# Side-chain chemistry at a helical site on NusG

A surface that mixes aromatic rings with long, charged side chains poses a double problem: a binder must cover the nonpolar parts while leaving the polar groups with partners or access to water. The site considered here, a short helix and neighboring loops on the transcription termination/antitermination protein NusG from Eubacteriales, is such a surface. All structures and effects on binding are computed predictions, not measurements.

Target sequence: METDMKWYAIFVETGQEEKLKQLIDTLYPDDNIKILIPKRRLIERRQGKKHEVIKILFPGYVLIQTVMAVSMYYRLSRLPMVYSILKDECEPVPIRDEEMAVILSLTSEGDTIGFSEVYREGDRIVVINGPLKGLEGIIEKFDARKNRIKVCIQFLGREKRIDLGAHLVDKCRP

Starting minibinder: QSRSERFQKEIANLFDAFLEKLDNTDDVEELEEELDEIIAEMEKLAEKEEDKEEAEKILEKYKKLLKKALEWQKYRLARQ

The predicted pose of the binder on its target:
């Protein structure tokens, strides 16, 4: 039974992701459902001042781990904010294991991806600490001034270029 | 709660009851009979509503989902 649990992407009305989670928790509290809405912590400038903000990693998507029986598919699909669950002609399509592994690694400390500490070594970006440690291969570009590191993640078979938070640090400062 | 909110809750409860039946039996004839009974009860609830157009819209949405659920379950059972 637990080996049949897979992750699915539930497409919802943008802005309703947390409300879907609350509704599932209310309506189906005893069902074997794990819900993940991955988020990212960033720095934004507003009126000349830096603020930390939290943004959803994949707007309009809620990730749900469950056994996707026919009943579960329709329990979710009838909910008012749900547009669809990715499905081929016959079956709901789980998120690919390799795609989900990256997402789970980034969210290993919780649903919100925090800042990574990085330094430059030639043309390479080296991660000292944080959620990108061990995932340097997905890094495309680092903007130290904006505290933004652009990563390329596969999601639902498509490349997504997404900014995560990062701080430039000095390797030579122990 | 309002009459409209009660109607939607009751029809959703009937919907969820049928989905639970899908989890608990592989007997297709029993499921088809249960579906007919659930739909009949949903129709009774819809007939009590003042806004007939809205009630019919909601009813048709749930009936379509229930019929799709049963057809897909039958497909899965046959694939054994």
């Amino acid at each position: 039974m637990e080996t049949d649990m897979k992750w699915y992407a539930i497409f919802v009305e943008t802005g309703q992701e947390e409300k879907l989670k609350q509704l599932i928790d209310t309506l189906y509290p005893d069902d074997n459902i794990k819900i993940l809405i991955p988020k990212r912590r960033l720095i934004e400038r507003r009126q000349g001042k830096k603020h930390e903000v939290i943004k959803i990693l994949f707007p309009g998507y809620v990730l749900i781990q469950t056994v996707m029986a026919v009943s579960m598919y329709y329990r979710l699909s009838r909910l008012p904010m749900v547009y669809s669950i990715l499905k081929d002609e016959c079956e709901p399509v789980p998120i690919r294991d390799e795609e989900m592994a990256v997402i789970l690694s980034l969210t290993s400390e919780g649903d919100t991806i925090g800042f990574s500490e990085v330094y430059r070594e030639g043309d390479r970006i080296v991660v000292i600490n944080g959620p990108l440690k061990g995932l340097e291969g997905i890094i495309e570009k680092f903007d130290a001034r904006k505290n933004r590191i652009k990563v390329c993640i596969q999601f639902l078979g498509r490349e997504k270029r997404i900014d995560l938070g990062a701080h430039l640090v000095d390797k030579c400062r122990p | 709660q309002s009459r409209s909110e009660r109607f939607q809750k009751e029809i959703a409860n009937l919907f969820d009851a049928f989905l639970e039946k899908l989890d608990n039996t592989d007997d297709v004839e029993e499921l088809e009979e249960e579906l007919d009974e659930i739909i009949a009860e949903m129709e009774k609830l819809a007939e009590k509503e003042e806004d007939k157009e809205e009630a019919e819209k909601i009813l048709e949405k749930y009936k379509k989902l229930l019929k799709k659920a049963l057809e897909w379950q039958k497909y899965r059972l046959a694939r054994q």

Helices 1 and 3 of the 80-residue binder face the target's helical Val70, Ser71, Tyr73, Tyr74, Arg75 and Arg78, with helix 3 also reaching loop residues Met68, Lys87 and Cys90 to Pro92. Every swap is made in the binder, and each candidate is built from and compared with the template, the best design so far.

## 1. L31M

Binder Leu31 lies in helix 2 and has no steady target contact. With L31M, the binder is predicted to bind less tightly. Methionine makes no lasting contact either, but binder Lys61 gains a hydrogen bond to the target's Arg78 backbone, and binder Asp23 loses its salt bridge to target Arg75. Altered packing within the binder may be responsible.

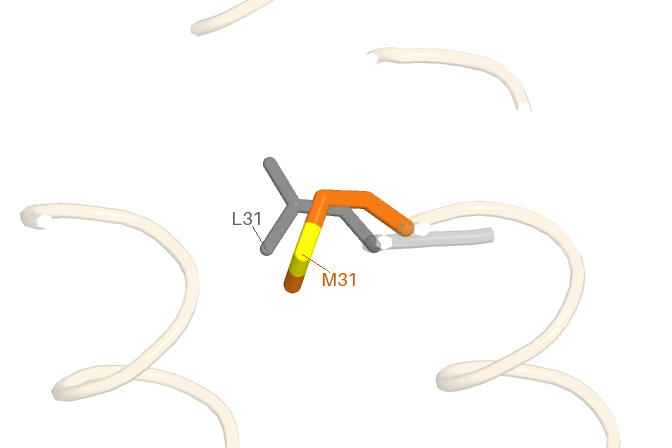
L31M, with no target residue close enough to draw; close-ups show old side chains in gray, new ones in orange and target residues in blue. Only one of the repeated predictions is pictured each time, with dashes for its possible hydrogen bonds; the discussion ignores those that don't recur across predictions.

## 2. D23Q

Binder Asp23, in helix 1, hydrogen-bonds to target Ser71 and pairs with target Arg75. When D23Q is modeled, the complex is greatly destabilized. Glutamine keeps the hydrogen bond but, being neutral, cannot form the salt bridge, which probably explains much of the loss. Hydrogen bonds to target Tyr28 and Met68 also disappear.

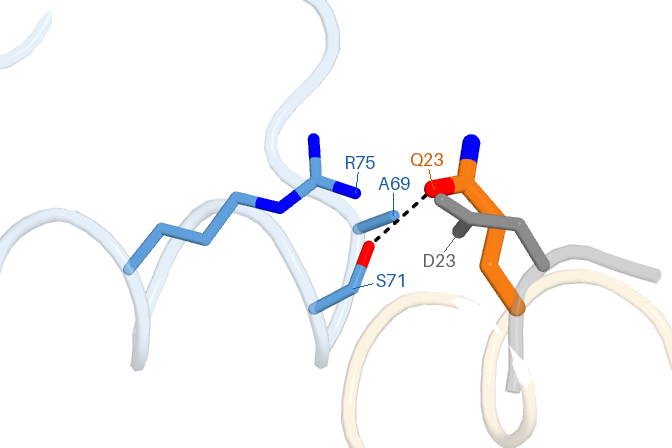
D23Q beside target Ala69, Ser71 and Arg75.

## 3. A69Y

Binder Ala69, in helix 3, rests against target Tyr74. Swapping in A69Y is expected to leave a far weaker binder. No reliable bound arrangement emerges, suggesting that a space suited to a methyl group cannot hold a ring.

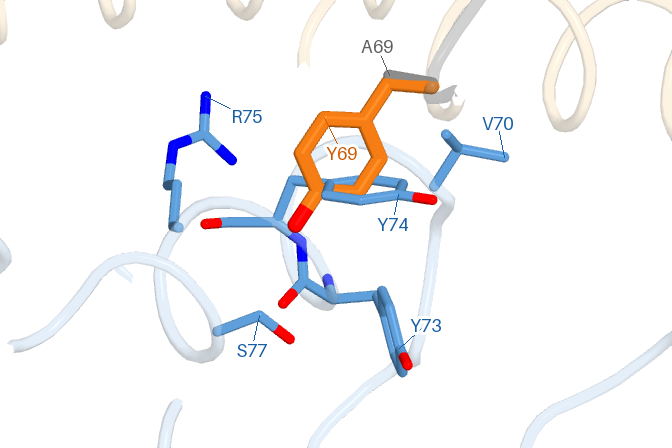
A69Y laid onto the earlier design's pose, near target Val70, Tyr73 and Tyr74.

## 4. A12I/K64Q/W72M

Binder Ala12, in helix 1, only grazes target Arg78. In helix 3, Lys64 has no steady partner, while Trp72 covers target Val70, Tyr73, Tyr74, Lys87, Glu91 and Pro92 and hydrogen-bonds to the Cys90 backbone. If A12I/K64Q/W72M is made, predicted binding is better, and this candidate becomes the template.

Ile12 now packs against target Arg78, Gln64 stays free, and Met72 keeps most of the tryptophan's contacts, though not its hydrogen bond. Binder Tyr75 and Arg76 settle against target Glu91, while binder Asp16 loses its bonds to target Tyr28 and Arg78. Better nonpolar packing may outweigh the polar losses, but no single swap can be credited.

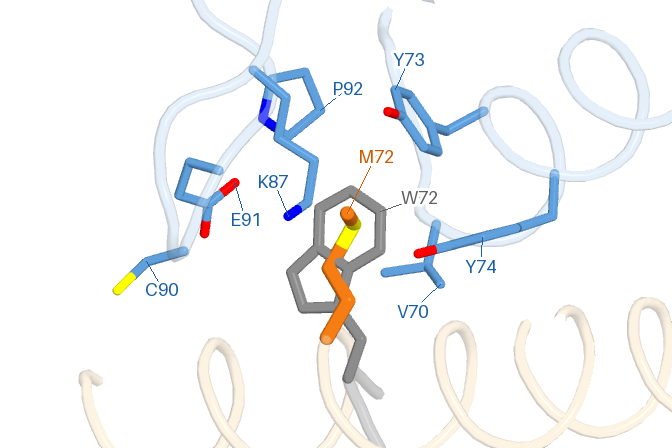
W72M among target Val70, Tyr73, Tyr74, Lys87 and Pro92.

## 5. F15L

Binder Phe15, in helix 1, lies against target Tyr74 and Arg78. Our model estimates that F15L sharply diminishes binding. Leucine hardly reaches Arg78, and binder Ile12, Leu19 and Tyr62 each lose packing against a target arginine, although Asp16 regains its salt bridge. The broad ring seems to support a whole cluster of contacts.

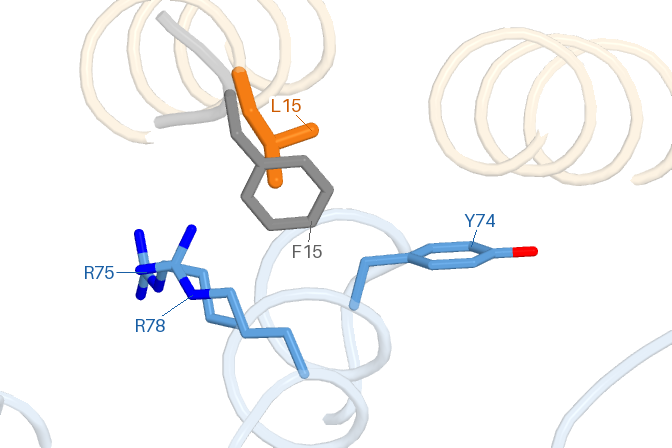
F15L facing target Tyr74, Arg75 and Arg78.

## 6. E60Q/A69P/Y75V

Along binder helix 3, Glu60 has no steady partner, Ala69 meets target Tyr74, and Tyr75 touches target Cys90 and Glu91. With E60Q/A69P/Y75V, the modeled binder appears to bind far less tightly. Its placement becomes uncertain. Proline, which interrupts helical hydrogen bonding, is a plausible cause, though the other swaps may contribute.

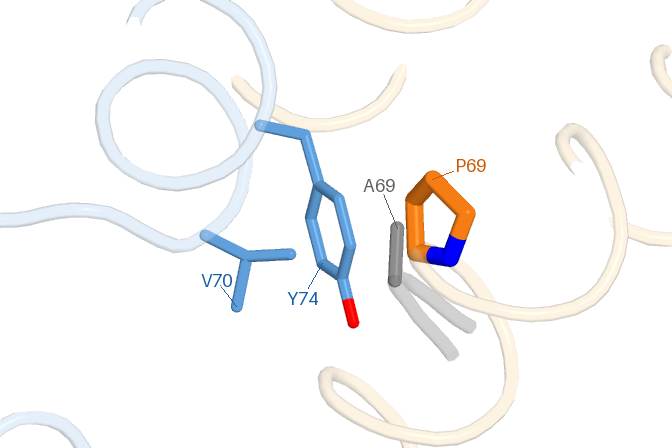
A69P near target Val70 and Tyr74.

## 7. A69L

Here binder Ala69, adjoining target Tyr74, is changed alone. When A69L is modeled, the complex is severely destabilized. The binder finds no dependable position. Leucine is nonpolar and favors helices, so its bulk is the likely difficulty.

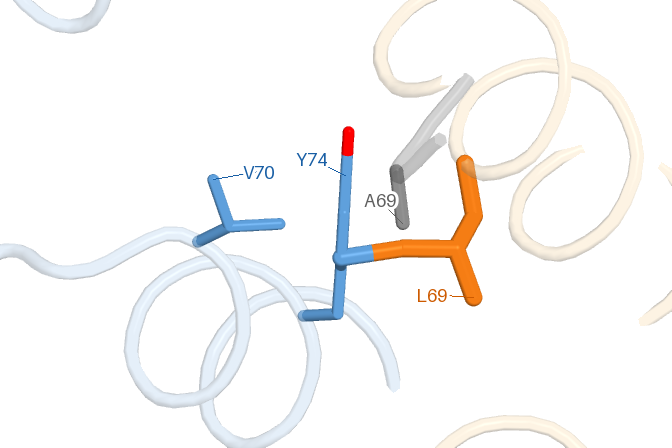
A69L beside target Val70 and Tyr74.

## 8. F15T/L65I/A69M

Binder Phe15 and Leu65, the latter in helix 3, both contact target Tyr74 and Arg78, and Ala69 also meets Tyr74. Swapping in F15T/L65I/A69M should leave a much weaker binder, according to the prediction. No trustworthy complex results. Losing the ring at 15 and enlarging 69 both repeat unfavorable changes, so the effect of Ile65 cannot be separated.

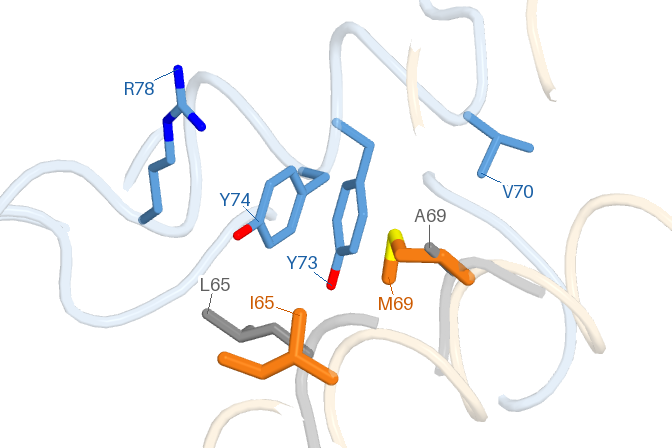
A69M and L65I near target Val70, Tyr73, Tyr74 and Arg78.

## 9. L65Y

Binder Leu65 packs against target Tyr74 and Arg78. If L65Y is made, computed binding is comparable, and the template stays. Tyrosine preserves both contacts and adds a hydrogen bond to the target's Ser77 backbone. There seems to be room for a ring, but the new bond may merely replace one to water.

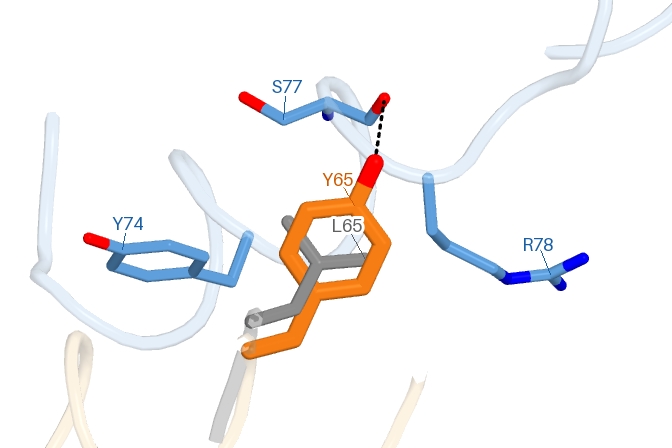
L65Y beside target Tyr74, Ser77 and Arg78.

## 10. K68D

Binder Lys68, in helix 3, leans on target Tyr74. Our model estimates that K68D boosts binding, and this candidate becomes the template.

Asp68 still packs against Tyr74 and adds a hydrogen bond to it through the binder's backbone. Binder Met72 gains target Cys90, while binder Tyr75 and Arg76 lose their packing on target Glu91. The shorter side chain may let the helix seat more closely, and a negative charge may better suit the arginine-bearing target helix, although no new salt bridge appears.

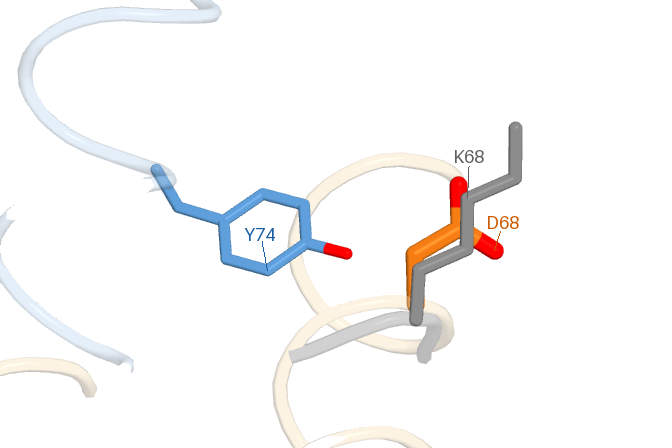
K68D against target Tyr74.

## 11. R3N/E32D/Y75S

Binder Arg3 in helix 1 and Glu32 in helix 2 lack steady target contacts, whereas Tyr75 rests on target Cys90. With R3N/E32D/Y75S, the binder is predicted to bind less tightly. None of the new residues holds onto the target. Binder Met72 also leaves Cys90, and a hydrogen bond from binder Lys61 to the target's Arg78 backbone is lost. Uncovering Cys90 may be the cost, but the distant swaps cannot be excluded.

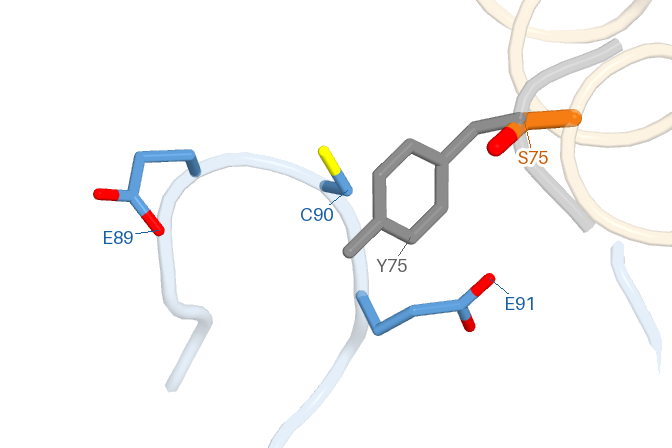
Y75S opposite target Glu89, Cys90 and Glu91.

## 12. R76Y

Binder Arg76, in helix 3, hydrogen-bonds to the target's Met68 backbone, packs on Val70 and forms a salt bridge with Glu91. When R76Y is modeled, the complex is destabilized. Tyrosine touches Val70 and Glu91 but makes neither polar interaction, and binder Asp68 loses its hydrogen bond. Packing alone apparently cannot replace arginine's charged, hydrogen-donating tip.

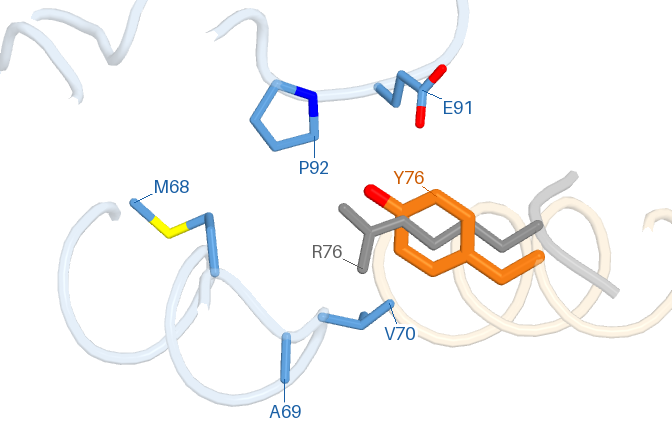
R76Y near target Met68, Val70 and Glu91.

## 13. S4N/L65Y/R76Y

Binder Ser4, in helix 1, has no steady partner, Leu65 contacts target Tyr74 and Arg78, and Arg76 links target Met68, Val70 and Glu91. Swapping in S4N/L65Y/R76Y is expected to leave a weaker binder. Asn4 stays free, Tyr65 packs without its earlier hydrogen bond, and Tyr76 again lacks the arginine's polar interactions. The result resembles R76Y alone, making that swap the likeliest cause.

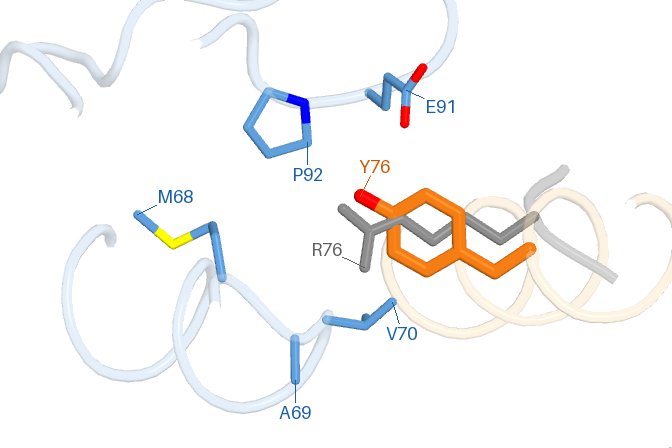
R76Y in this candidate, beside target Met68, Val70 and Glu91.

## 14. D16F/D23E/R76N

Binder Asp16, in helix 1, just brushes target Arg75. Asp23 engages target Ser71 and Arg75, and Arg76 engages target Met68, Val70 and Glu91. If D16F/D23E/R76N is made, predicted binding is far poorer. The binding geometry is too uncertain to assign contacts. Short, neutral asparagine cannot reproduce the salt bridge at 76, but the added ring at 16 or longer acid at 23 could also interfere.

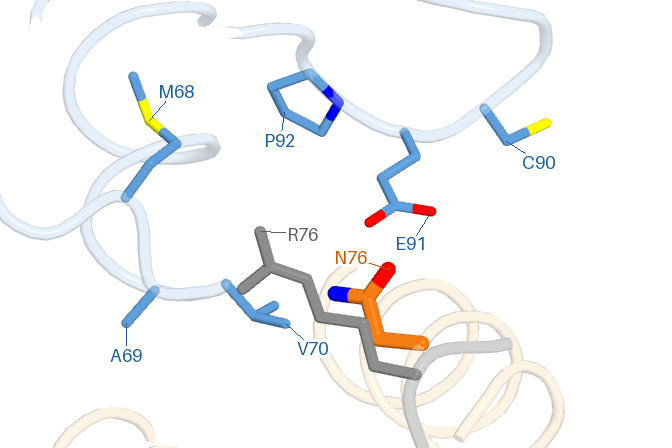
R76N near target Met68, Val70 and Glu91.

## 15. R79K

Binder Arg79, at the end of helix 3, forms a salt bridge with target Glu91. Our model estimates that R79K leaves binding essentially unchanged, so the template stays. Lysine makes no steady contact, suggesting that this peripheral pairing adds little while binder Arg76 also serves Glu91.

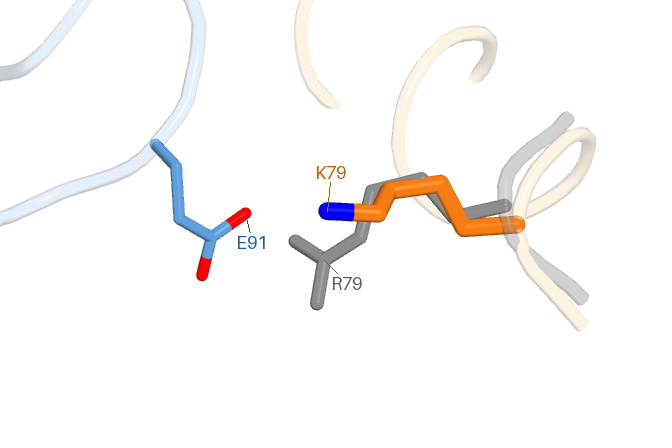
R79K near target Glu91.

## 16. D23S/A69W/M72P

Binder Asp23 bonds to target Ser71 and Arg75, Ala69 meets target Tyr74, and Met72 spans the target's helix and loop. With D23S/A69W/M72P, the binder is predicted to bind far less tightly. No convincing complex is found. Removing a charge, crowding position 69 and placing proline in a helix could each be enough.

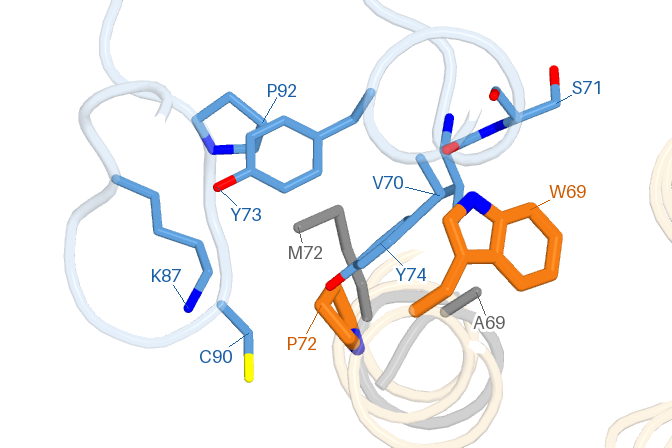
M72P and A69W laid onto the earlier design's pose, near target Val70, Tyr73, Tyr74 and Cys90.

## The resulting design and what the site asks of it

The best design is candidate 10, carrying A12I/K64Q/K68D/W72M. It is predicted to bind far better than the starting design, with a confidently modeled interface.

Final sequence: QSRSERFQKEIINLFDAFLEKLDNTDDVEELEEELDEIIAEMEKLAEKEEDKEEAEKILEKYKQLLKDALEMQKYRLARQ

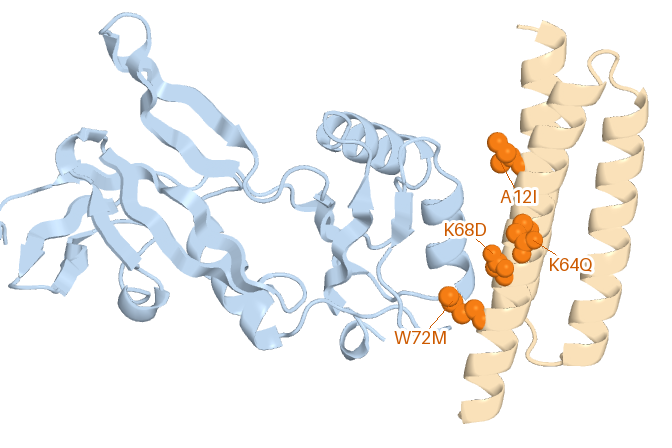
The final complex, with the target pale blue, the binder pale orange and side chains that differ from the start as orange spheres.

The predictions favor a close nonpolar cover over the target's Tyr74 and Arg78. In the binder, that means an aromatic ring at 15, a small alanine at 69, leucine or tyrosine at 65, and aspartate over lysine at 68. Ile12 and Met72 fit this cover, though their benefit is seen only together with Gln64. Binder Leu19 packs along the target helix, and Tyr75 appears useful against target Cys90.

Around this center, the predictions favor aspartate at binder position 23 for target Ser71 and Arg75, and arginine at 76 for target Met68 and Glu91, while 79 tolerates lysine. They argue against bulk at 69, a smaller residue at 15, loss of charge at 23 or 76 and, less directly, proline within helix 3.